User: What surface of the ribonuclease VapC does this minibinder cover?

Target sequence: MIFFDTSVLIAASSPHHASHEACLDRLAAADVRGGACAAHSLAEMYSVFTRIPPPFRIPPAAALQIAQHTSKRFTVVTLTAAEQLAVIRDLAGRELGGGMTCDALIAACARKARATRLYTLNRKHFCKVAPDLTPRIFEP

Starting binder sequence: MSLETKIRVLPILGELIKLGIRIYQRAKKEGDEEIADRVERILNELWQAYQDVLFSIFDDLDNN

Modelled complex:
Amino acid sequence: MIFFDTSVLIAASSPHHASHEACLDRLAAADVRGGACAAHSLAEMYSVFTRIPPPFRIPPAAALQIAQHTSKRFTVVTLTAAEQLAVIRDLAGRELGGGMTCDALIAACARKARATRLYTLNRKHFCKVAPDLTPRIFEP
Amino acid sequence: MSLETKIRVLPILGELIKLGIRIYQRAKKEGDEEIADRVERILNELWQAYQDVLFSIFDDLDNN
């Protein structure tokens, strides 16, 4: 199972992004049972697409289509409240936090899905929050 | 539309979006709000068309 971080999902839908072609190729190569993402990545994508100012802003209707299609095509992985608290406890014990919290939650989703690969544009951050996954973390 | 046609059309729509972004930025720099607003409306339509074709490509690939 190939797991996609929010950064890869965003770039794949953004023809103006420097990493667009690489990310799109990875999404296109994922077969119907091979692709996965975190449930909160759907909301994160929508927020980014609709928050960014013109001319990069994607209209809400198109941003919704991206989230809907992603959820139909890929396995969408959720965490229970207990699982999320376990992630937060681990970060606190390692004195990590802030912007790395969302990356840690995505890494936890990838573990839960038993992902063989995690694609991200932020490999350094993921290796820091999830060092156990380091051999499975790739940039597109 | 065939899968082959969709694959050929998608990068053309992508180039139109990138061109629209450049035109918008130029119009804003020049203070031409009317042109910028028109280009923004065109960009909204191009984004819709781009996503429609992209998703249709993925649907075709996933069903073969």

Model: It covers a proline-rich loop patch, including target Pro15, His16, Pro54, Pro55 and Phe56, and a helical face bearing target Leu24, Ala28, Ile66, His69 and Arg73. The binder's first helix meets the loops, and its second spans both regions. All structures here, and all effects on binding, are computational predictions rather than measurements.

User: What happens with Ile21Arg and Phe58His?

Model: The variant ranks worse than the start, our incumbent, and cannot be placed reliably. Binder Ile21 lies against target His16, Pro55 and Phe56, and binder Phe58 against target Leu24, Ala28, His69 and Arg73. Both mutations put polar groups on largely nonpolar surfaces, so either could be responsible.

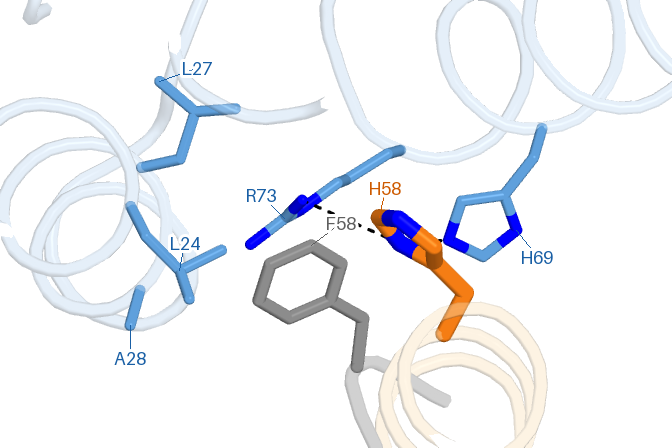
Phe58His near target Leu24, Ala28, His69 and Arg73, with the old side chain gray, the new one orange and target residues blue. In every panel, a dashed line is a polar contact in that particular model; the text counts only contacts that most of the models share.

User: And Ile21Val, Leu43Met, Asn44Arg and Phe58Val?

Model: This also ranks worse, with an uncertain binding position. The valines shorten two nonpolar contact residues, while the other mutations replace binder Leu43, grazing target Pro55, and binder Asn44, against target Pro59. Their effects cannot be separated.

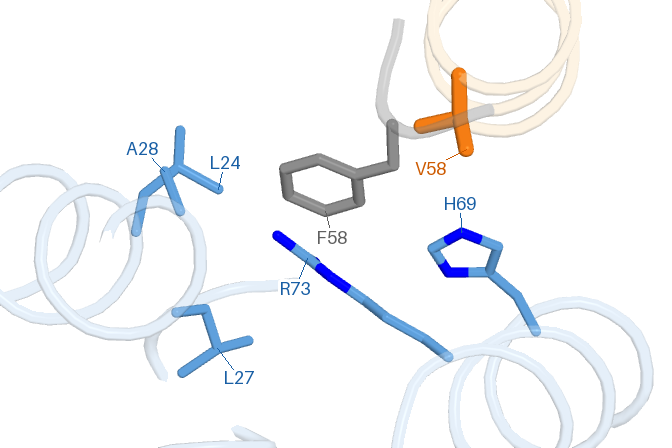
Phe58Val among target Leu24, Leu27, Ala28, His69 and Arg73.

User: How about Glu40His with Phe58Leu?

Model: The ranking is about level, so the incumbent stays. Binder His40 touches target Pro54 as the glutamate does. Binder Leu58 keeps target Ala28, His69 and Arg73 but lets go of target Leu24, which binder Leu54 picks up, perhaps compensating.

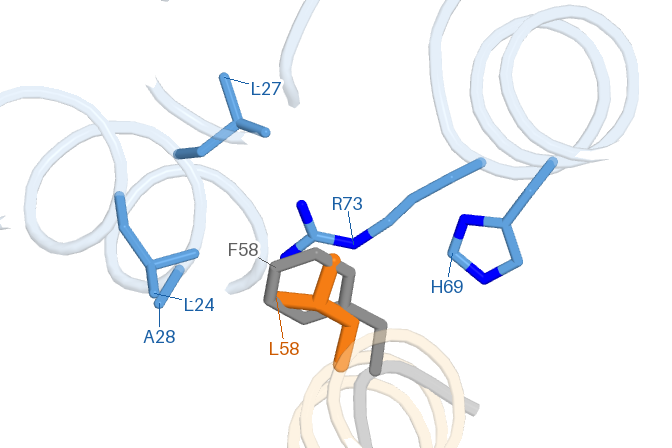
Phe58Leu with target Leu24, Ala28, His69 and Arg73.

User: What do Ile7Lys, Glu40Leu, Ala49Leu and Asn64Gln do?

Model: Together they rank better, and all enter the incumbent. Only binder position 40 consistently touches the target, at Pro54 before and after. Leucine plausibly suits that nonpolar ring better than a carboxylate, but the other mutations could contribute through the binder's fold.

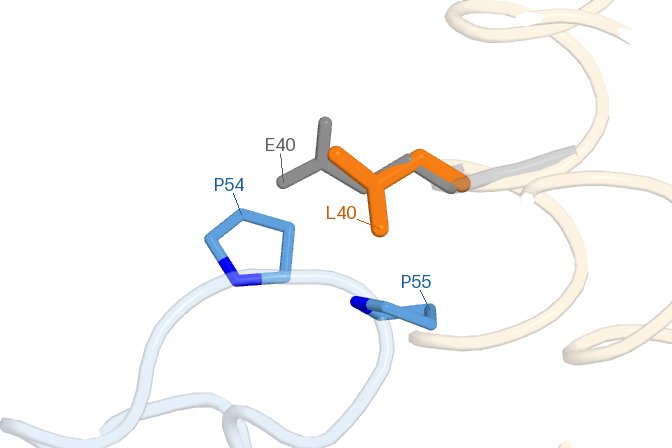
Glu40Leu beside target Pro54 and Pro55.

User: What about Trp47Lys alone?

Model: It ranks better and is carried forward. Binder Trp47 rests against target Pro15, His16, Ile58 and Pro59, whereas the lysine hydrogen-bonds to the backbone of target Pro55 and Arg57. Its flexible chain and amino group suit exposed carbonyl oxygens, which probably outweighs the lost packing. Nearby, binder Gln48 replaces Asp52 in bonding to target Gln65, and binder Gln51 loses its bond to target Ser13.

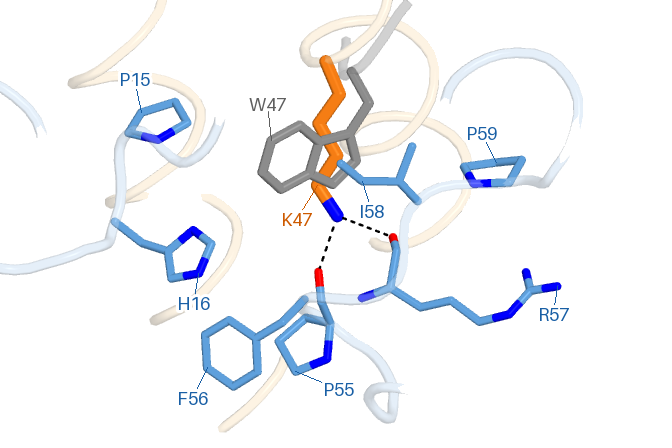
Trp47Lys by target Pro15, His16 and the Pro55 to Pro59 stretch.

User: Next, Lys18Leu with Lys47Met?

Model: That variant ranks far worse. Binder Met47 touches target Pro15 but cannot donate the lysine's hydrogen bonds, a likely cost. Binder position 18 also gives up target Pro15, keeping His16, and binder Asp59 loses its bond to target His69.

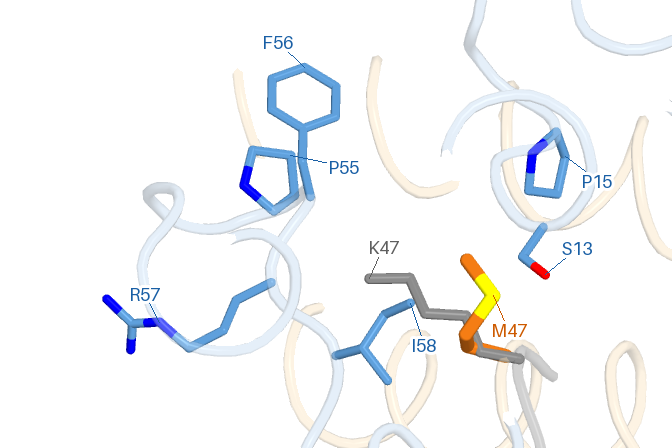
Lys47Met near target Pro15, Pro55 and Arg57.

User: How does Tyr50Leu fare?

Model: Far worse in the ranking, with no dependable placement on the target. Binder Tyr50 lies against target Pro15 and His20 and hydrogen-bonds to the histidine. Leucine removes both ring and hydroxyl, so this variant cannot say which matters.

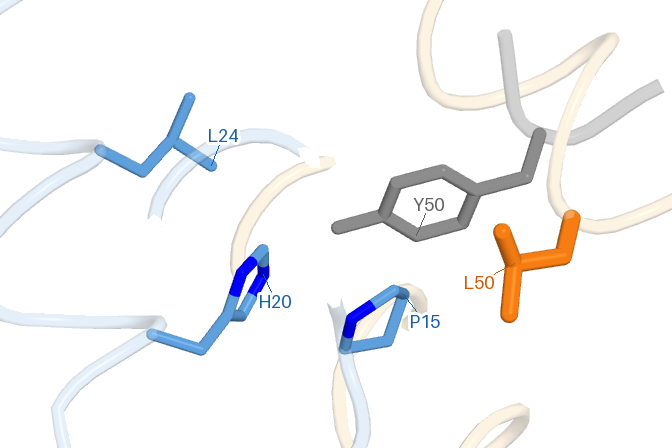
Tyr50Leu with target Pro15, His20 and Leu24.

User: And Tyr24Leu with Phe58Asn?

Model: Again the variant ranks far worse, and its docking is unresolved. Binder Tyr24 covers target Pro54 and Pro55, while binder Phe58 now reaches target Leu27 besides its starting partners. Aromatic faces suit prolines, and asparagine offers little nonpolar surface, so both mutations may hurt.

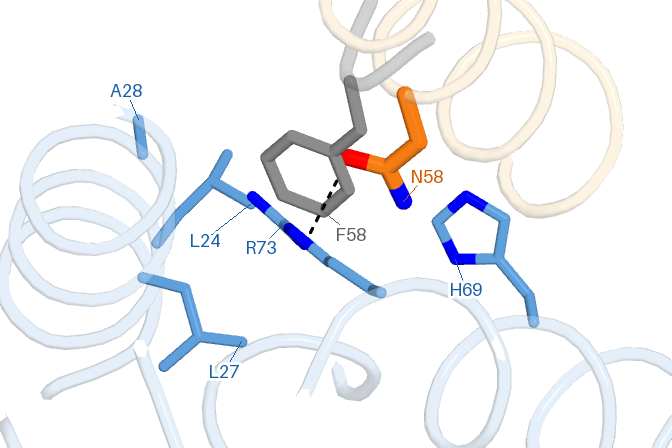
Phe58Asn among target Leu24, Leu27, Ala28, His69 and Arg73.

User: What of Tyr24Trp with Gln51Lys?

Model: The pair ranks far worse. Binder Trp24 keeps both target prolines, binder Lys51 adds target Ala62 to the Ile66 contact, and binder Lys18 leaves target Pro15. These contacts hardly explain the drop, though a charge against nonpolar residues may be costly.

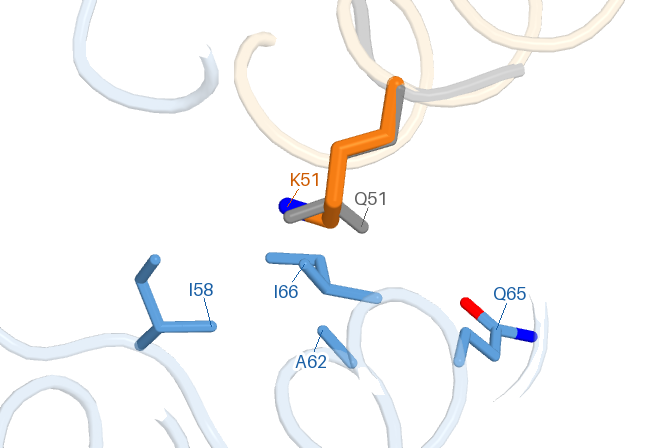
Gln51Lys near target Ile58, Ala62, Gln65 and Ile66.

User: What does Phe58Gln do by itself?

Model: It ranks far worse. The glutamine hydrogen-bonds to target His69 and still touches Arg73, but abandons target Leu24, Leu27 and Ala28. Binder Leu61 loses target Ala28 too. A polar bond apparently cannot replace nonpolar cover here.

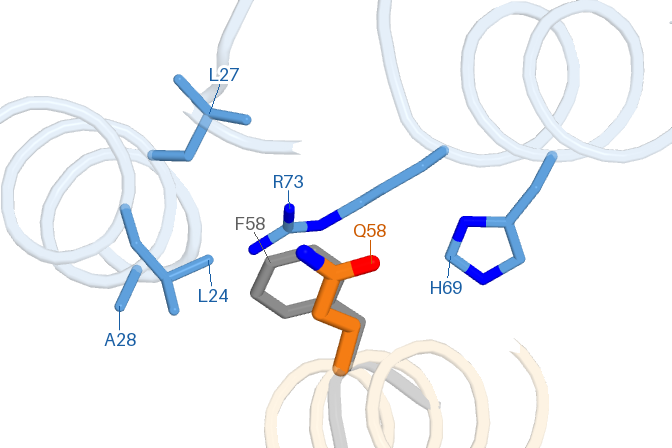
Phe58Gln with target Leu24, Leu27, Ala28, His69 and Arg73.

User: And Phe55Trp with Phe58Leu?

Model: This one ranks worse. Binder Phe55 sits on target Gln65, Ile66 and His69, but tryptophan shifts to target His69 and Arg73. Binder Leu58 retains only target Ala28 and Arg73, and binder Asp59 loses its hydrogen bond. Since Leu58 is tolerated in an earlier variant, the bulkier tryptophan is the likelier cause.

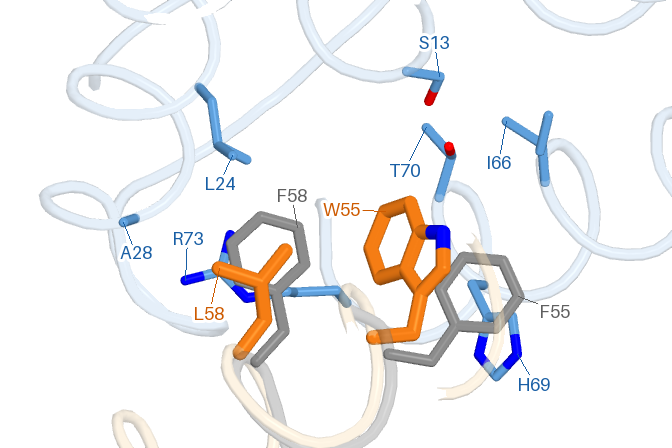
Phe55Trp and Phe58Leu near target Ala28, Ile66, His69 and Arg73.

User: How do Gln51Leu and Asp52Arg compare?

Model: They rank better, and both are kept. Binder Leu51 meets target Ile66 as the glutamine does, plausibly with a better hydrophobic match. Binder position 52 has no persistent contact before or after, though its charge reversal could matter. Binder Ile17 regains target Pro15, while binder Gln48 loses its bond to target Gln65.

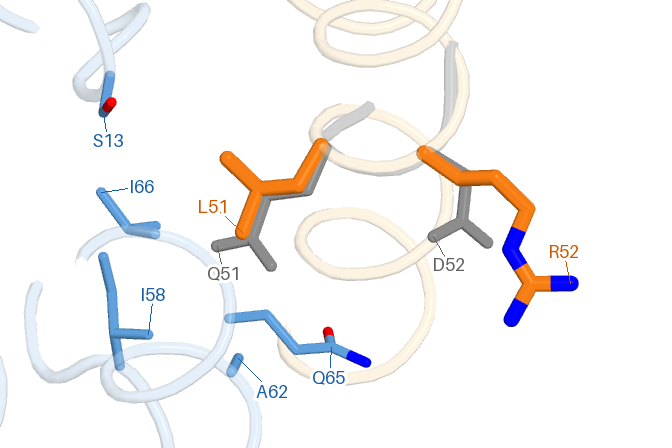
Gln51Leu and Asp52Arg near target Ala62, Gln65 and Ile66.

User: What about Ile17Lys with Tyr24Phe?

Model: The result ranks far worse, and the prediction settles on no clear arrangement. A charge replaces binder Ile17 against target Pro15, and binder Tyr24 loses its hydroxyl beside target Pro54 and Pro55. The charge looks more disruptive, but neither mutation is isolated.

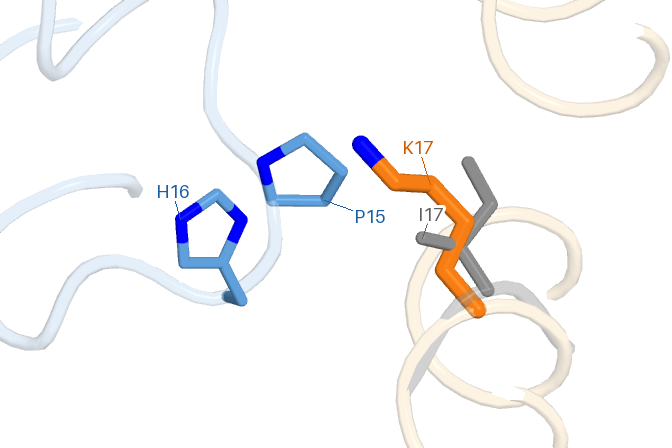
Ile17Lys near target Pro15 and His16, with the variant overlaid on the earlier design's pose.

User: And Lys18Arg, Gln25Phe, Leu54Ile and Asp62Glu?

Model: The set ranks worse. Binder Arg18 trades packing against target Pro15 and His16 for a hydrogen bond to Pro15's backbone. Binder Phe25 strengthens a glancing contact with target Pro55 and Phe56, and binder Ile54 keeps target Leu24. Binder Glu62 only brushes target Asp31 and loses the aspartate's salt bridge to target Arg73, possibly outweighing any gains.

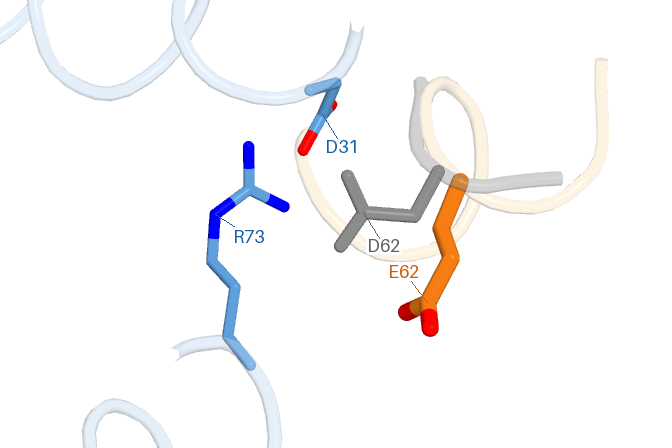
Asp62Glu with target Asp31 and Arg73.

User: What comes of Lys47Tyr with Leu51Phe?

Model: A far worse ranking. Binder Tyr47 leans on target Pro15 and Ile58, and binder Phe51 reaches target Ser13 and Ile58 as well as Ile66. The lysine's backbone bonds vanish, however, and the added packing seems not to repay them. The rings may also crowd each other.

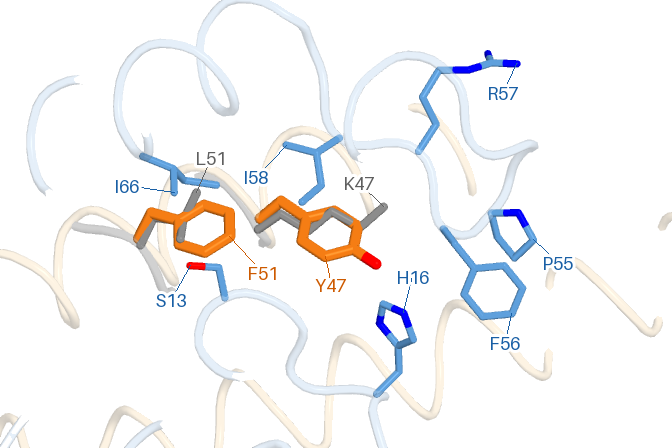
Lys47Tyr and Leu51Phe near target Ser13, Pro55, Arg57, Ile58 and Ile66.

User: How about Leu40Gln with Asp59Phe?

Model: These rank far worse, leaving the binder's placement in doubt. Binder position 40 turns polar beside target Pro54, and phenylalanine cannot make binder Asp59's hydrogen bond to target His69. Either could contribute.

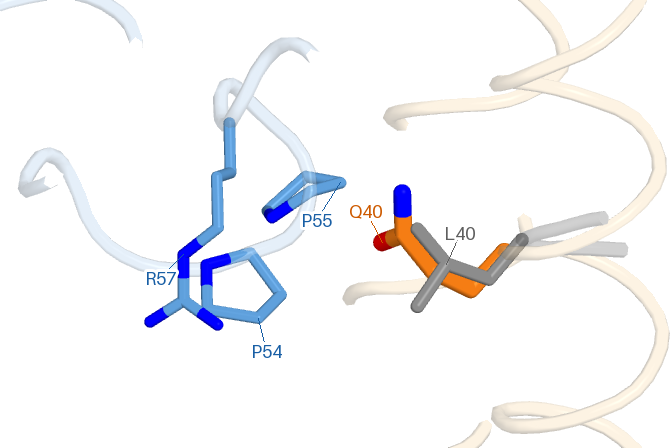
Leu40Gln beside target Pro54, Pro55 and Arg57.

User: And Phe58Tyr with Leu61Val?

Model: The variant ranks far worse. Binder Tyr58 hydrogen-bonds to target Arg73 and still touches His69, but leaves target Leu24, Leu27 and Ala28. The shorter binder Val61 no longer reaches target Ala28. Binder Asp59's hydrogen bond and Asp62's salt bridge also disappear, suggesting this end of the helix is unsettled.

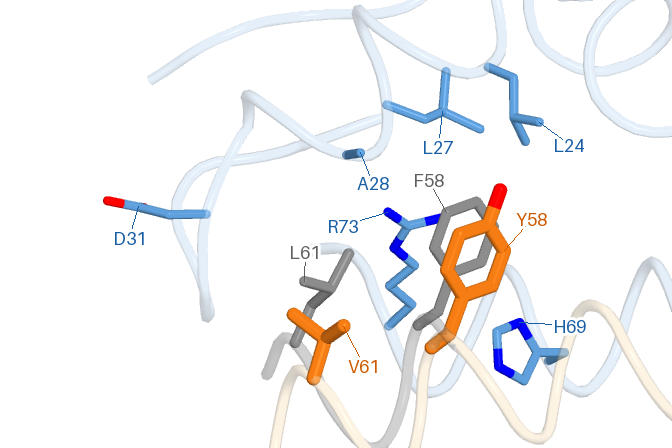
Phe58Tyr and Leu61Val near target Ala28, Asp31, His69 and Arg73.

User: What happens with Tyr50Phe and Phe58Leu?

Model: This ranks better and becomes the incumbent. Binder Phe50 keeps target Pro15 while giving up His20, suggesting that Tyr50Leu suffers mainly from losing the ring. Binder Leu58 holds target Ala28, His69 and Arg73 but not Leu24 or Leu27. Binder Asp62 is no longer close to the like charge of target Asp31, which may help, but the mostly reduced contacts do not clearly explain the gain.

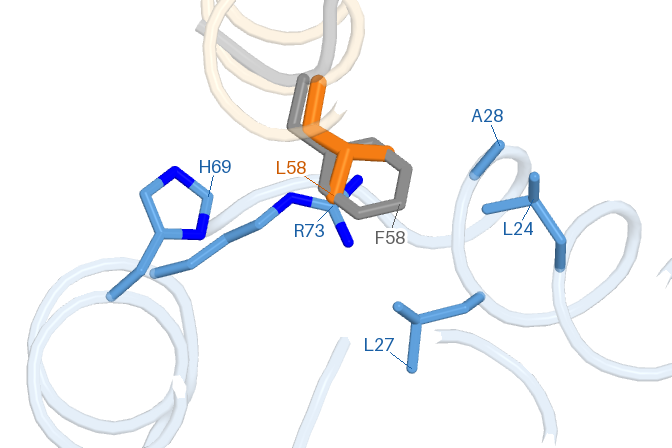
Phe58Leu among target Leu24, Leu27, Ala28, His69 and Arg73.

User: And Asp59Ser?

Model: It ranks worse, so the incumbent stands. The shorter, neutral serine loses the hydrogen bond to target His69. Binder Leu58 gains target Leu27, apparently too little compensation.

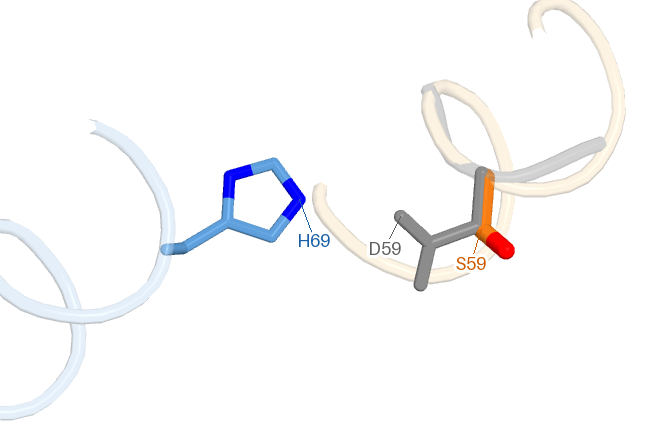
Asp59Ser beside target His69.

User: Which design is best overall?

Model: The one carrying Ile7Lys, Glu40Leu, Trp47Lys, Ala49Leu, Tyr50Phe, Gln51Leu, Asp52Arg, Phe58Leu and Asn64Gln. It ranks far better than the start, with a confidently predicted interface.

Final binder sequence: MSLETKKRVLPILGELIKLGIRIYQRAKKEGDEEIADRVLRILNELKQLFLRVLFSILDDLDNQ

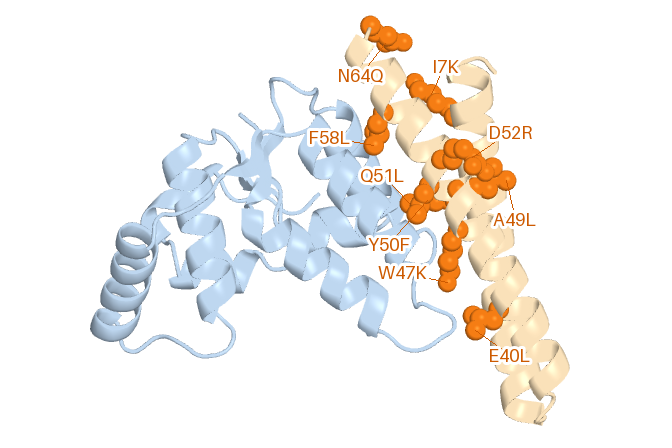
The final complex, target pale blue and binder pale orange, with side chains that differ from the start as orange spheres.

User: What does this target want from a binder?

Model: Over the loops, the predictions favor nonpolar cover: binder Ile17 and an aromatic ring at 50 against target Pro15, binder Ile21 against target His16, Pro55 and Phe56, and binder Tyr24 and Leu40 by target Pro54. Binder position 47 is the exception, where a lysine bonding to the target backbone is preferred to tryptophan.

On the helical face, they favor binder Leu51 and Phe55 against target Ile66, and leucine or phenylalanine at binder 58 against target Ala28. Binder Asp59 and Asp62 supply polar partners for target His69 and Arg73.

They disfavor glutamine at binder 58, leucine at 50 and serine at 59, each tested alone. Less certainly, because the mutations come in combination, they argue against other polar groups at binder 58, charges at 17, 21 or 51, tryptophan at 24 or 55, and trading the bonds of Lys47 for more packing.